The target was 2-C-methyl-D-erythritol 4-phosphate cytidylyltransferase from Thermodesulfobacteriota, an enzyme of isoprenoid precursor synthesis. The site lay in the N-terminal part of the sequence, where loops and helices presented hydrophobic side chains among lysines and glutamates.

Target sequence, possibly a single domain of the protein: MGEYIPKQFLLLKEKPVLWHTLYAFQCSAAIDEILLVINPDWEQESNNIAKKFSKVKYVVFGGKTRQASVWAGLEAIEHTDIVLIHDGVRPFVSKNLIERVIKGVYKWEAVVPVLPVKETIKWVEGEIIKKTIPRHVLYSAQTPQGFKYLLLKEAYEEAQKQKRDFTDDASLLENRGTKVHVVSGESYNIKITTPEDLKWAQVILSCG

Starting binder, a nanobody of 112 residues: EVQLVESGGGLVQAGGSLRLSCVASGINVKYYLLAWYRQPPGNERDWVATIYLLQLLYADSVKGRFTVSRDNAKNTLYLQMNSLEPEDTATYYCWDFDNEIWGQGTLVTVSS

Modelled complex:
């Protein structure tokens, strides 16, 4: 078995994917500080990348779940007005998208970028189509997801007391009855999850 | 206190081979993004090859002829250069991307 390389360390035009993601936030005037949540097993590699970016003020260890990792990050912040939660393997987030999310947080306090689902969605069990899901109300969520810091932190504290796990940050707020608004996402703001995504990422970087 | 020291350069006939070494101190080559660059006489430095974890990347001009590798026990980066051409004549540098440190360089001259 060859050695496993986490996706954030895969090379994209001679630099790790994580480097490109951090670079996008480092270059945005709207971002004051970056907190990086890392896997302890890859601490040295993560720190080597993080030290190249002056806005990275904190590096903290995450947990076994996405929710635990976000909580570790929120807990480490003493105070801030707005927090953006972003996937480390979405290297093509634009300055415009970051600003759109931040403006949305000032207006609505909780904002998620979304894209309308373009493909017909089928519910499949085994090898049989059960039904077609109406897609006109279906959107795919992206990051960065933006929130007033205290609003999100309070939602996380409640989730901890209730011992409940949620799939994303917006769903914690939805469970509390808090409205979460949407803004337009961007088709090039892909999450790198497969080898094919990396090939596509190379093409995107070549056009940029 | 990070240092990179290249060696192995010299004069070689076209079609020949050389192996360059870059001995690192102050870092562990296992964890660092390391690269070879070359500077032809009177020109800018050009990227040649990168090694990071299990990943190897090469410039189009050297693919199939050059191989980058490392020996973690000796903390050394290597560049095996085969089928050398006069256009490969350059000073070769190793580079530590993470700390932004260059070595002193080693001259390779390929005669026709």
């Amino acid at each position: 078995m060859g050695e496993y390389i986490p996706k954030q360390f895969l090379l994209l035009k001679e630099k790790p994917v994580l480097w490109h993601t951090l670079y996008a936030f480092q270059c945005s005037a709207a971002i004051d500080e970056i907190l990086l949540v890392i896997n302890p097993d890859w601490e040295q590699e993560s720190n080597n990348i993080a030290k190249k970016f002056s806005k990275v003020k904190y590096v903290v260890f995450g947990g076994k779940t996405r929710q635990a990792s976000v909580w570790a990050g929120l807990e480490a912040i003493e105070h801030t007005d707005i927090v953006l939660i972003h996937d480390g393997v979405r290297p093509f987030v634009s300055k415009n998208l970051i600003e759109r999310v931040i403006k949305g947080v000032y207006k609505w306090e909780a904002v998620v970028p979304v894209l309308p689902v373009k493909e017909t969605i089928k519910w499949v069990e085994g090898e049989i189509i059960k039904k077609t899901i109406p897609r006109h109300v279906l959107y795919s969520a992206q990051t960065p997801q933006g929130f007033k810091y205290l609003l999100l932190k309070e939602a996380y504290e409640e989730a901890q007391k209730q011992k409940r796990d949620f799939t994303d940050d917006a769903s914690l707020l939805e469970n509390r009855g808090t409205k979460v608004h949407v803004v337009s996402g961007e088709s090039y703001n892909i999450k790198i999850t497969t080898p094919e995504d990396l090939k596509w990422a190379q093409v995107i970087l070549s056009c940029g | 206190e990070v240092q990179l020291v290249e060696s192995g350069g010299g004069l070689v006939q076209a079609g020949g081979s050389l192996r360059l070494s870059c001995v690192a101190s102050g870092i562990n080559v296992k964890y660092y993004l390391l690269a070879w660059y070359r500077q032809p006489p009177g020109n800018e430095r050009d990227w040649v090859a990168t090694i990071y974890l299990l990943q190897l990347l090469y410039a189009d001009s050297v693919k199939g002829r050059f191989t980058v590798s490392r020996d973690n026990a000796k903390n050394t980066l290597y560049l095996q250069m085969n089928s050398l051409e006069p256009e490969d004549t350059a000073t070769y540098y190793c580079w530590d991307f993470d700390n932004e440190i260059w070595g002193q360089g080693t001259l390779v001259t390929v005669s026709s």

Numbering ran sequentially along each chain and followed no antibody scheme. All structures and outcomes were computed predictions of the interface, and none was checked by experiment. Each variant carried mutations in the binder and was built on, and compared with, the running best.

## Variant 1: Q55→T and F97→S

Together, Q55→T in CDR2 and F97→S in CDR3 came out far behind the starting design in the prediction. Binder Q55 had hydrogen-bonded to the backbone of target F9 and L11, while binder F97 had rested against target K15, W19 and K52. The variant could not be placed reliably on the target, and neither mutation could be blamed alone.

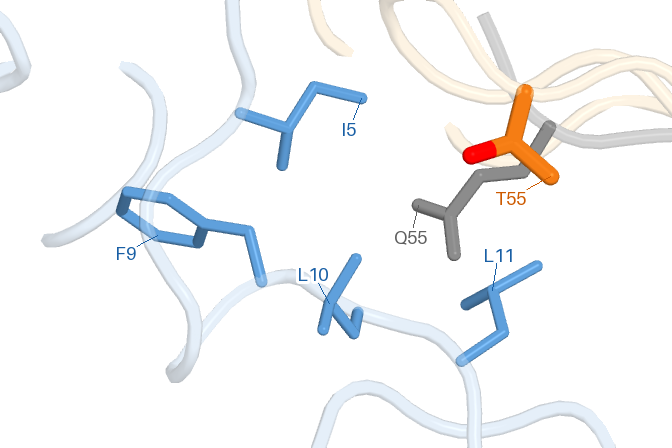
Q55→T is shown beside target I5, F9, L10 and L11, with the old side chain gray, the new one orange and target residues blue. Here and below, any dashes link polar atoms that lie close in one sampled model; a bond that most other predictions lack is treated as absent in the text.

## Variant 2: D98→S

D98→S in CDR3 came out ahead in the prediction and became the running best. The aspartate had only grazed target N48, K51 and K52, whereas serine settled against N48 and hydrogen-bonded to its backbone. A small neutral residue probably suited this spot better than a carboxylate, which is costly to strip of water without a close partner.

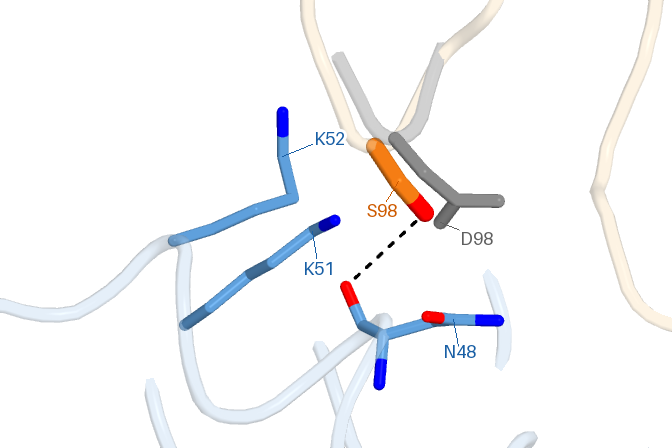
D98→S is shown with target N48, K51 and K52.

## Variant 3: Q55→Y

With Q55→Y, the design fell far behind in the prediction. Glutamine had touched target I5, L10 and L11 besides making its backbone hydrogen bonds, and tyrosine left no dependable binding arrangement. An amide can donate and accept hydrogen bonds side by side, a geometry the bulky phenol presumably could not copy.

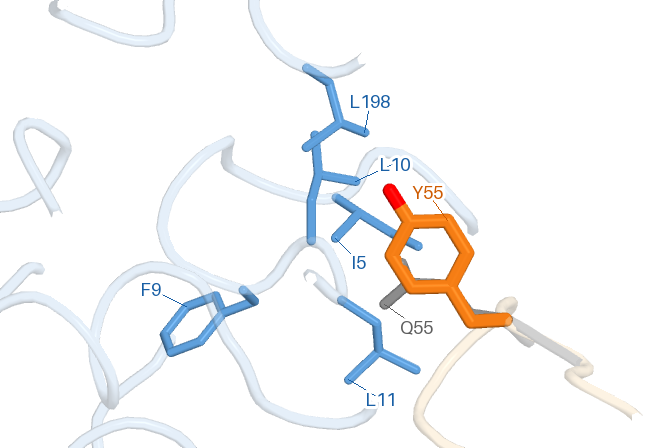
Q55→Y is laid onto the earlier design's pose, with target I5, F9, L10, L11 and L198.

## Variant 4: Y52→F

The prediction put Y52→F in CDR2 ahead, and the mutation joined S98 in the running best. Phenylalanine kept the tyrosine's contacts with target F9, L11 and P16 and added one with E45. Removing the hydroxyl probably let the ring sit more comfortably in this largely nonpolar patch.

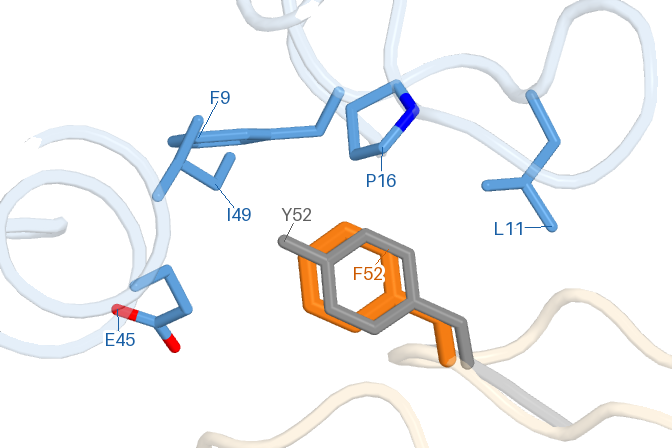
Y52→F appears among target F9, L11, P16, E45 and I49.

## Variant 5: N99→V

N99→V in CDR3 came out far behind in the prediction. Asparagine had hydrogen-bonded to target K51, whereas valine, whose side chain cannot accept such a bond, found no lasting contact. Binder L54 gained a contact with target I5, which apparently did not compensate.

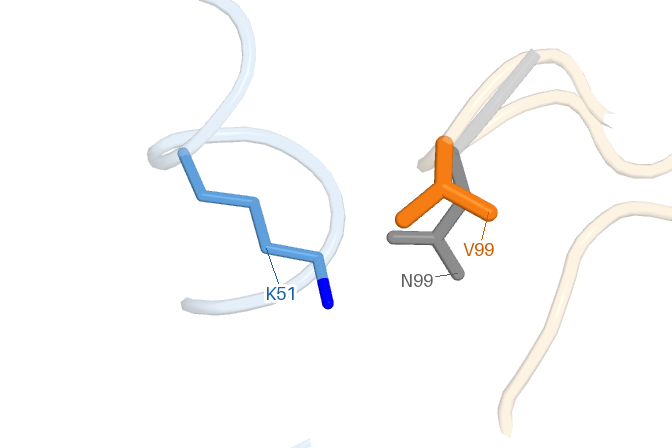
N99→V is shown beside target K51.

## Variant 6: F52→D

F52→D left the design far behind in the prediction. The ring had lain against target F9, L11, P16 and E45, and with aspartate no convincing complex emerged. A short, charged side chain was probably ill suited both to the hydrophobic residues and to the nearby glutamate.

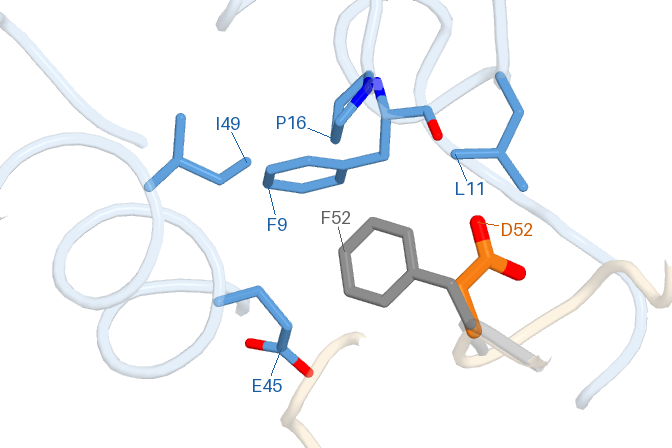
F52→D is laid onto the earlier design's pose, with target F9, L11, P16, E45 and I49.

## Variant 7: F97→Y

The F97→Y variant finished far behind in the prediction. Phenylalanine had nestled against target K15, P16, W19 and K52, with a backbone hydrogen bond to K52, but the tyrosine variant had no reliable placement. The added hydroxyl may have lacked room or a partner, though no contacts were available to confirm this.

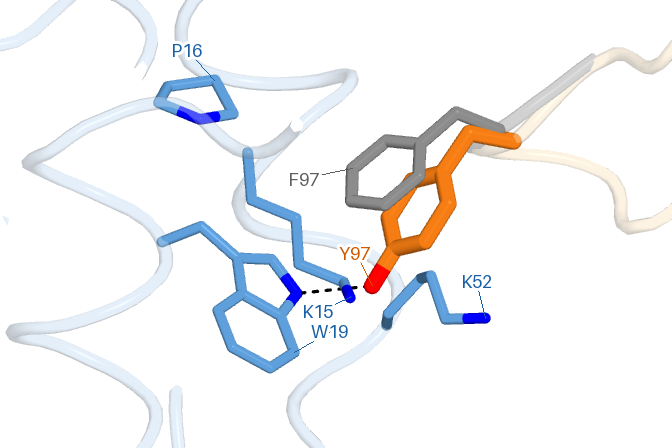
F97→Y appears with target K15, P16, W19 and K52.

## Variant 8: F97→L

F97→L came out behind in the prediction. Leucine retained only target K15, losing P16, W19 and K52, including the hydrogen bond. Elsewhere, binder F52 and E100 gained contacts with target I49 and K52 respectively, while binder L57 lost target E14. Hydrophobicity alone seemed unable to replace the reach and flat face of the ring.

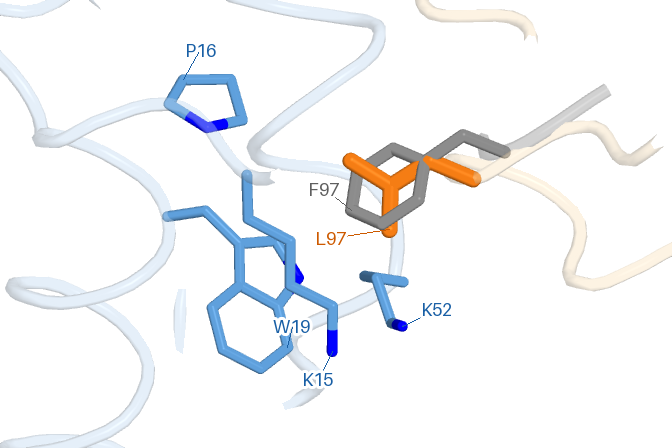
F97→L is shown against target K15, P16, W19 and K52.

## Variant 9: F52→I

In the prediction, F52→I came out far behind. The ring's packing around target F9, L11 and P16 gave way to an uncertain binding arrangement. Since isoleucine is also nonpolar, the result suggested that the patch needed aromatic shape or size as well.

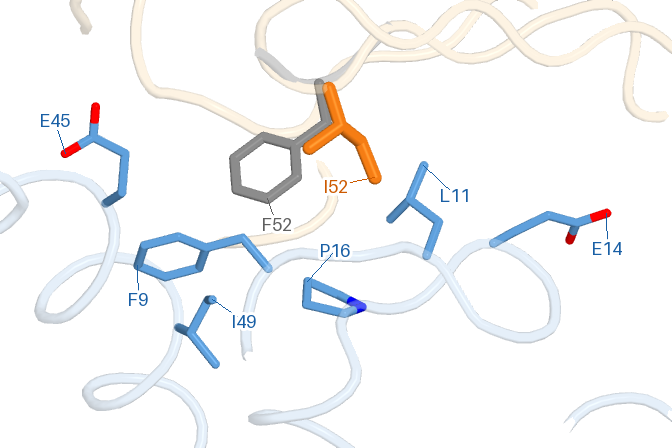
F52→I is laid onto the earlier design's pose, with target F9, L11, E14, P16, E45 and I49.

## Variant 10: F97→D

F97→D put the design behind in the prediction. Aspartate formed salt bridges with target K15 and K52 and kept the backbone hydrogen bond, while binder E100 gained packing against target K52. The ring's contacts with target P16 and W19 disappeared, however, and charge pairing apparently repaid only part of that loss.

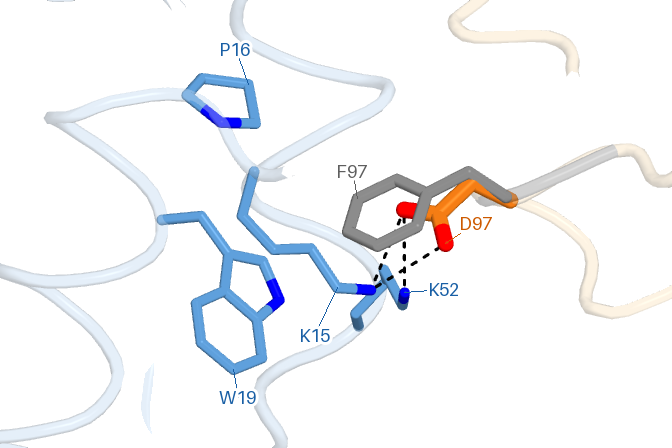
F97→D appears beside target K15, P16, W19 and K52.

## Variant 11: L57→V

L57→V in CDR2 came out far behind in the prediction. Leucine had spanned target L11 and E14, whereas the shorter valine reached only L11. Binder Y31 also lost its contact with target E45. Reach probably mattered, although these modest changes did not fully explain so large a setback.

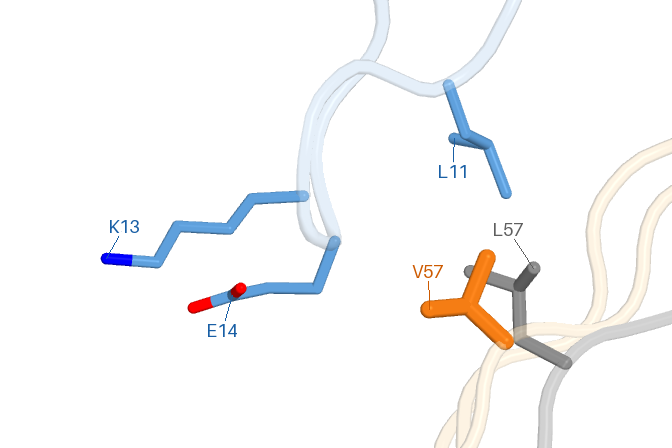
L57→V is shown with target L11, K13 and E14.

## Variant 12: Q55→Y

Tried again, now alongside binder F52, Q55→Y ended far behind in the prediction. As before, no trustworthy complex replaced the one in which glutamine bonded to the backbone of target F9 and L11. The improvement at binder position 52 had not made tyrosine acceptable here.

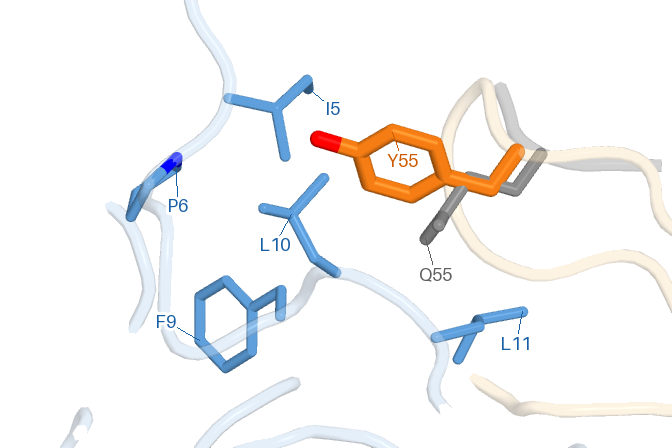
Q55→Y appears with target I5, P6, F9, L10 and L11.

## Variant 13: S98→E

The prediction placed S98→E far behind. Glutamate still touched target N48 but lacked the serine's hydrogen bond to its backbone, and binder F52 lost target E45. Together with the earlier gain from replacing aspartate, this suggested that an acidic residue was unwelcome here despite the neighboring target lysines.

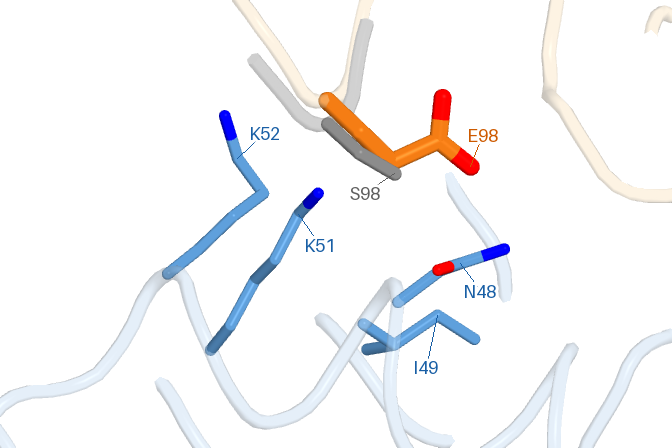
S98→E is shown beside target N48, I49, K51 and K52.

## Variant 14: S98→V

S98→V came out about level in the prediction, so the running best kept serine. Valine gave up the hydrogen bond to target N48, but lay against N48 and K51 and made a backbone hydrogen bond to target K52. Binder L57 lost target E14, and binder N99 lost its bond to target K51. Gains and losses seemed to cancel, suggesting that a compact, uncharged residue mattered more than the hydroxyl.

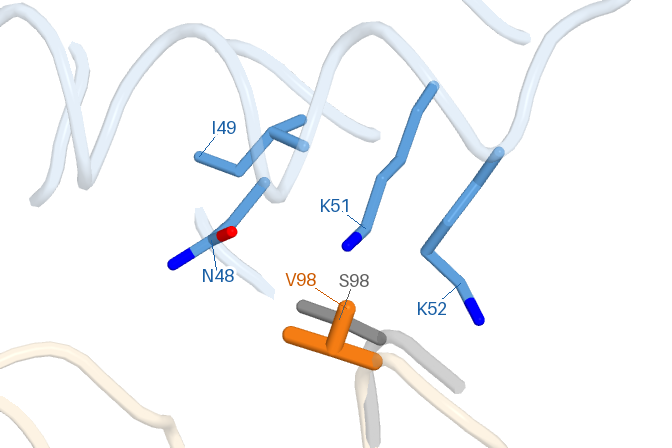
S98→V appears with target N48, I49, K51 and K52.

## Variant 15: Y32→N and L54→N

Y32→N in CDR1 and L54→N in CDR2 together came out ahead in the prediction, and both entered the running best. Binder Y32 had leaned on target N48 and hydrogen-bonded to N48 and K51, while asparagine kept only the bond to N48. At binder position 54, contact shifted from target G2 and E3 to I5. Binder S98 also lost its hydrogen bond to the backbone of target N48. The contacts did not clearly explain the gain, and neither mutation was tested alone.

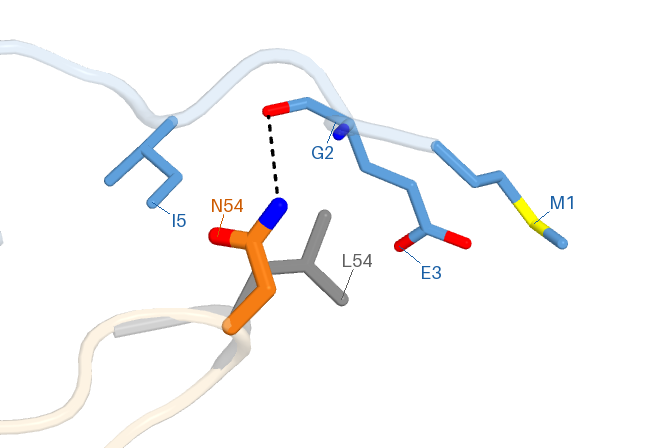
L54→N is shown with target M1, G2, E3 and I5.

## Variant 16: F52→V

With F52→V, the design came out far behind in the prediction. The ring had contacted target F9, L11, P16 and E45, and without it the binder could not be positioned with confidence. Like isoleucine, valine was probably too short and branched to cover that surface.

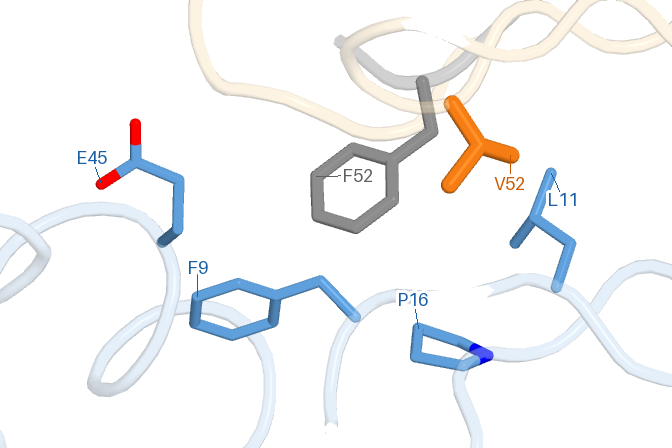
F52→V is laid onto the earlier design's pose, with target F9, L11, P16 and E45.

## The final design and what the predictions favored

The overall best was variant 15, carrying Y32→N, Y52→F, L54→N and D98→S. It came out far ahead of the starting design in the prediction, with an interface modelled at moderate confidence.

Final sequence: EVQLVESGGGLVQAGGSLRLSCVASGINVKYNLLAWYRQPPGNERDWVATIFLNQLLYADSVKGRFTVSRDNAKNTLYLQMNSLEPEDTATYYCWDFSNEIWGQGTLVTVSS

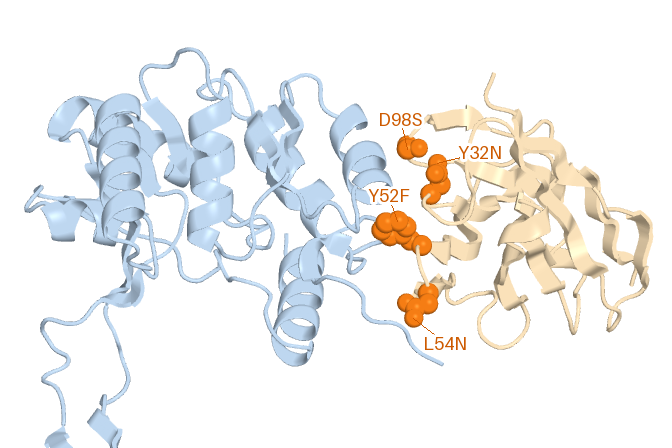
The whole final complex is shown with the target pale blue, the binder pale orange and side chains that differ from the start as orange spheres.

The predictions favored an interface carried by CDR2 and CDR3, with a phenylalanine in each: binder F52 against target F9, L11 and P16, and binder F97 against target K15, P16, W19 and K52. Around these rings, they favored binder Q55 for hydrogen bonds to the target backbone, a leucine at 57 long enough to span target L11 and E14, and a small neutral residue at 98. At binder position 99, an asparagine able to bond to target K51 was preferred to valine. Asparagines at binder positions 32 and 54 were supported only as a pair.

On the binder, the predictions argued against adding a hydroxyl to either ring or replacing either with an aliphatic or acidic side chain. They also disfavored tyrosine at 55, shortening the side chain at 57, and negative charge at 98.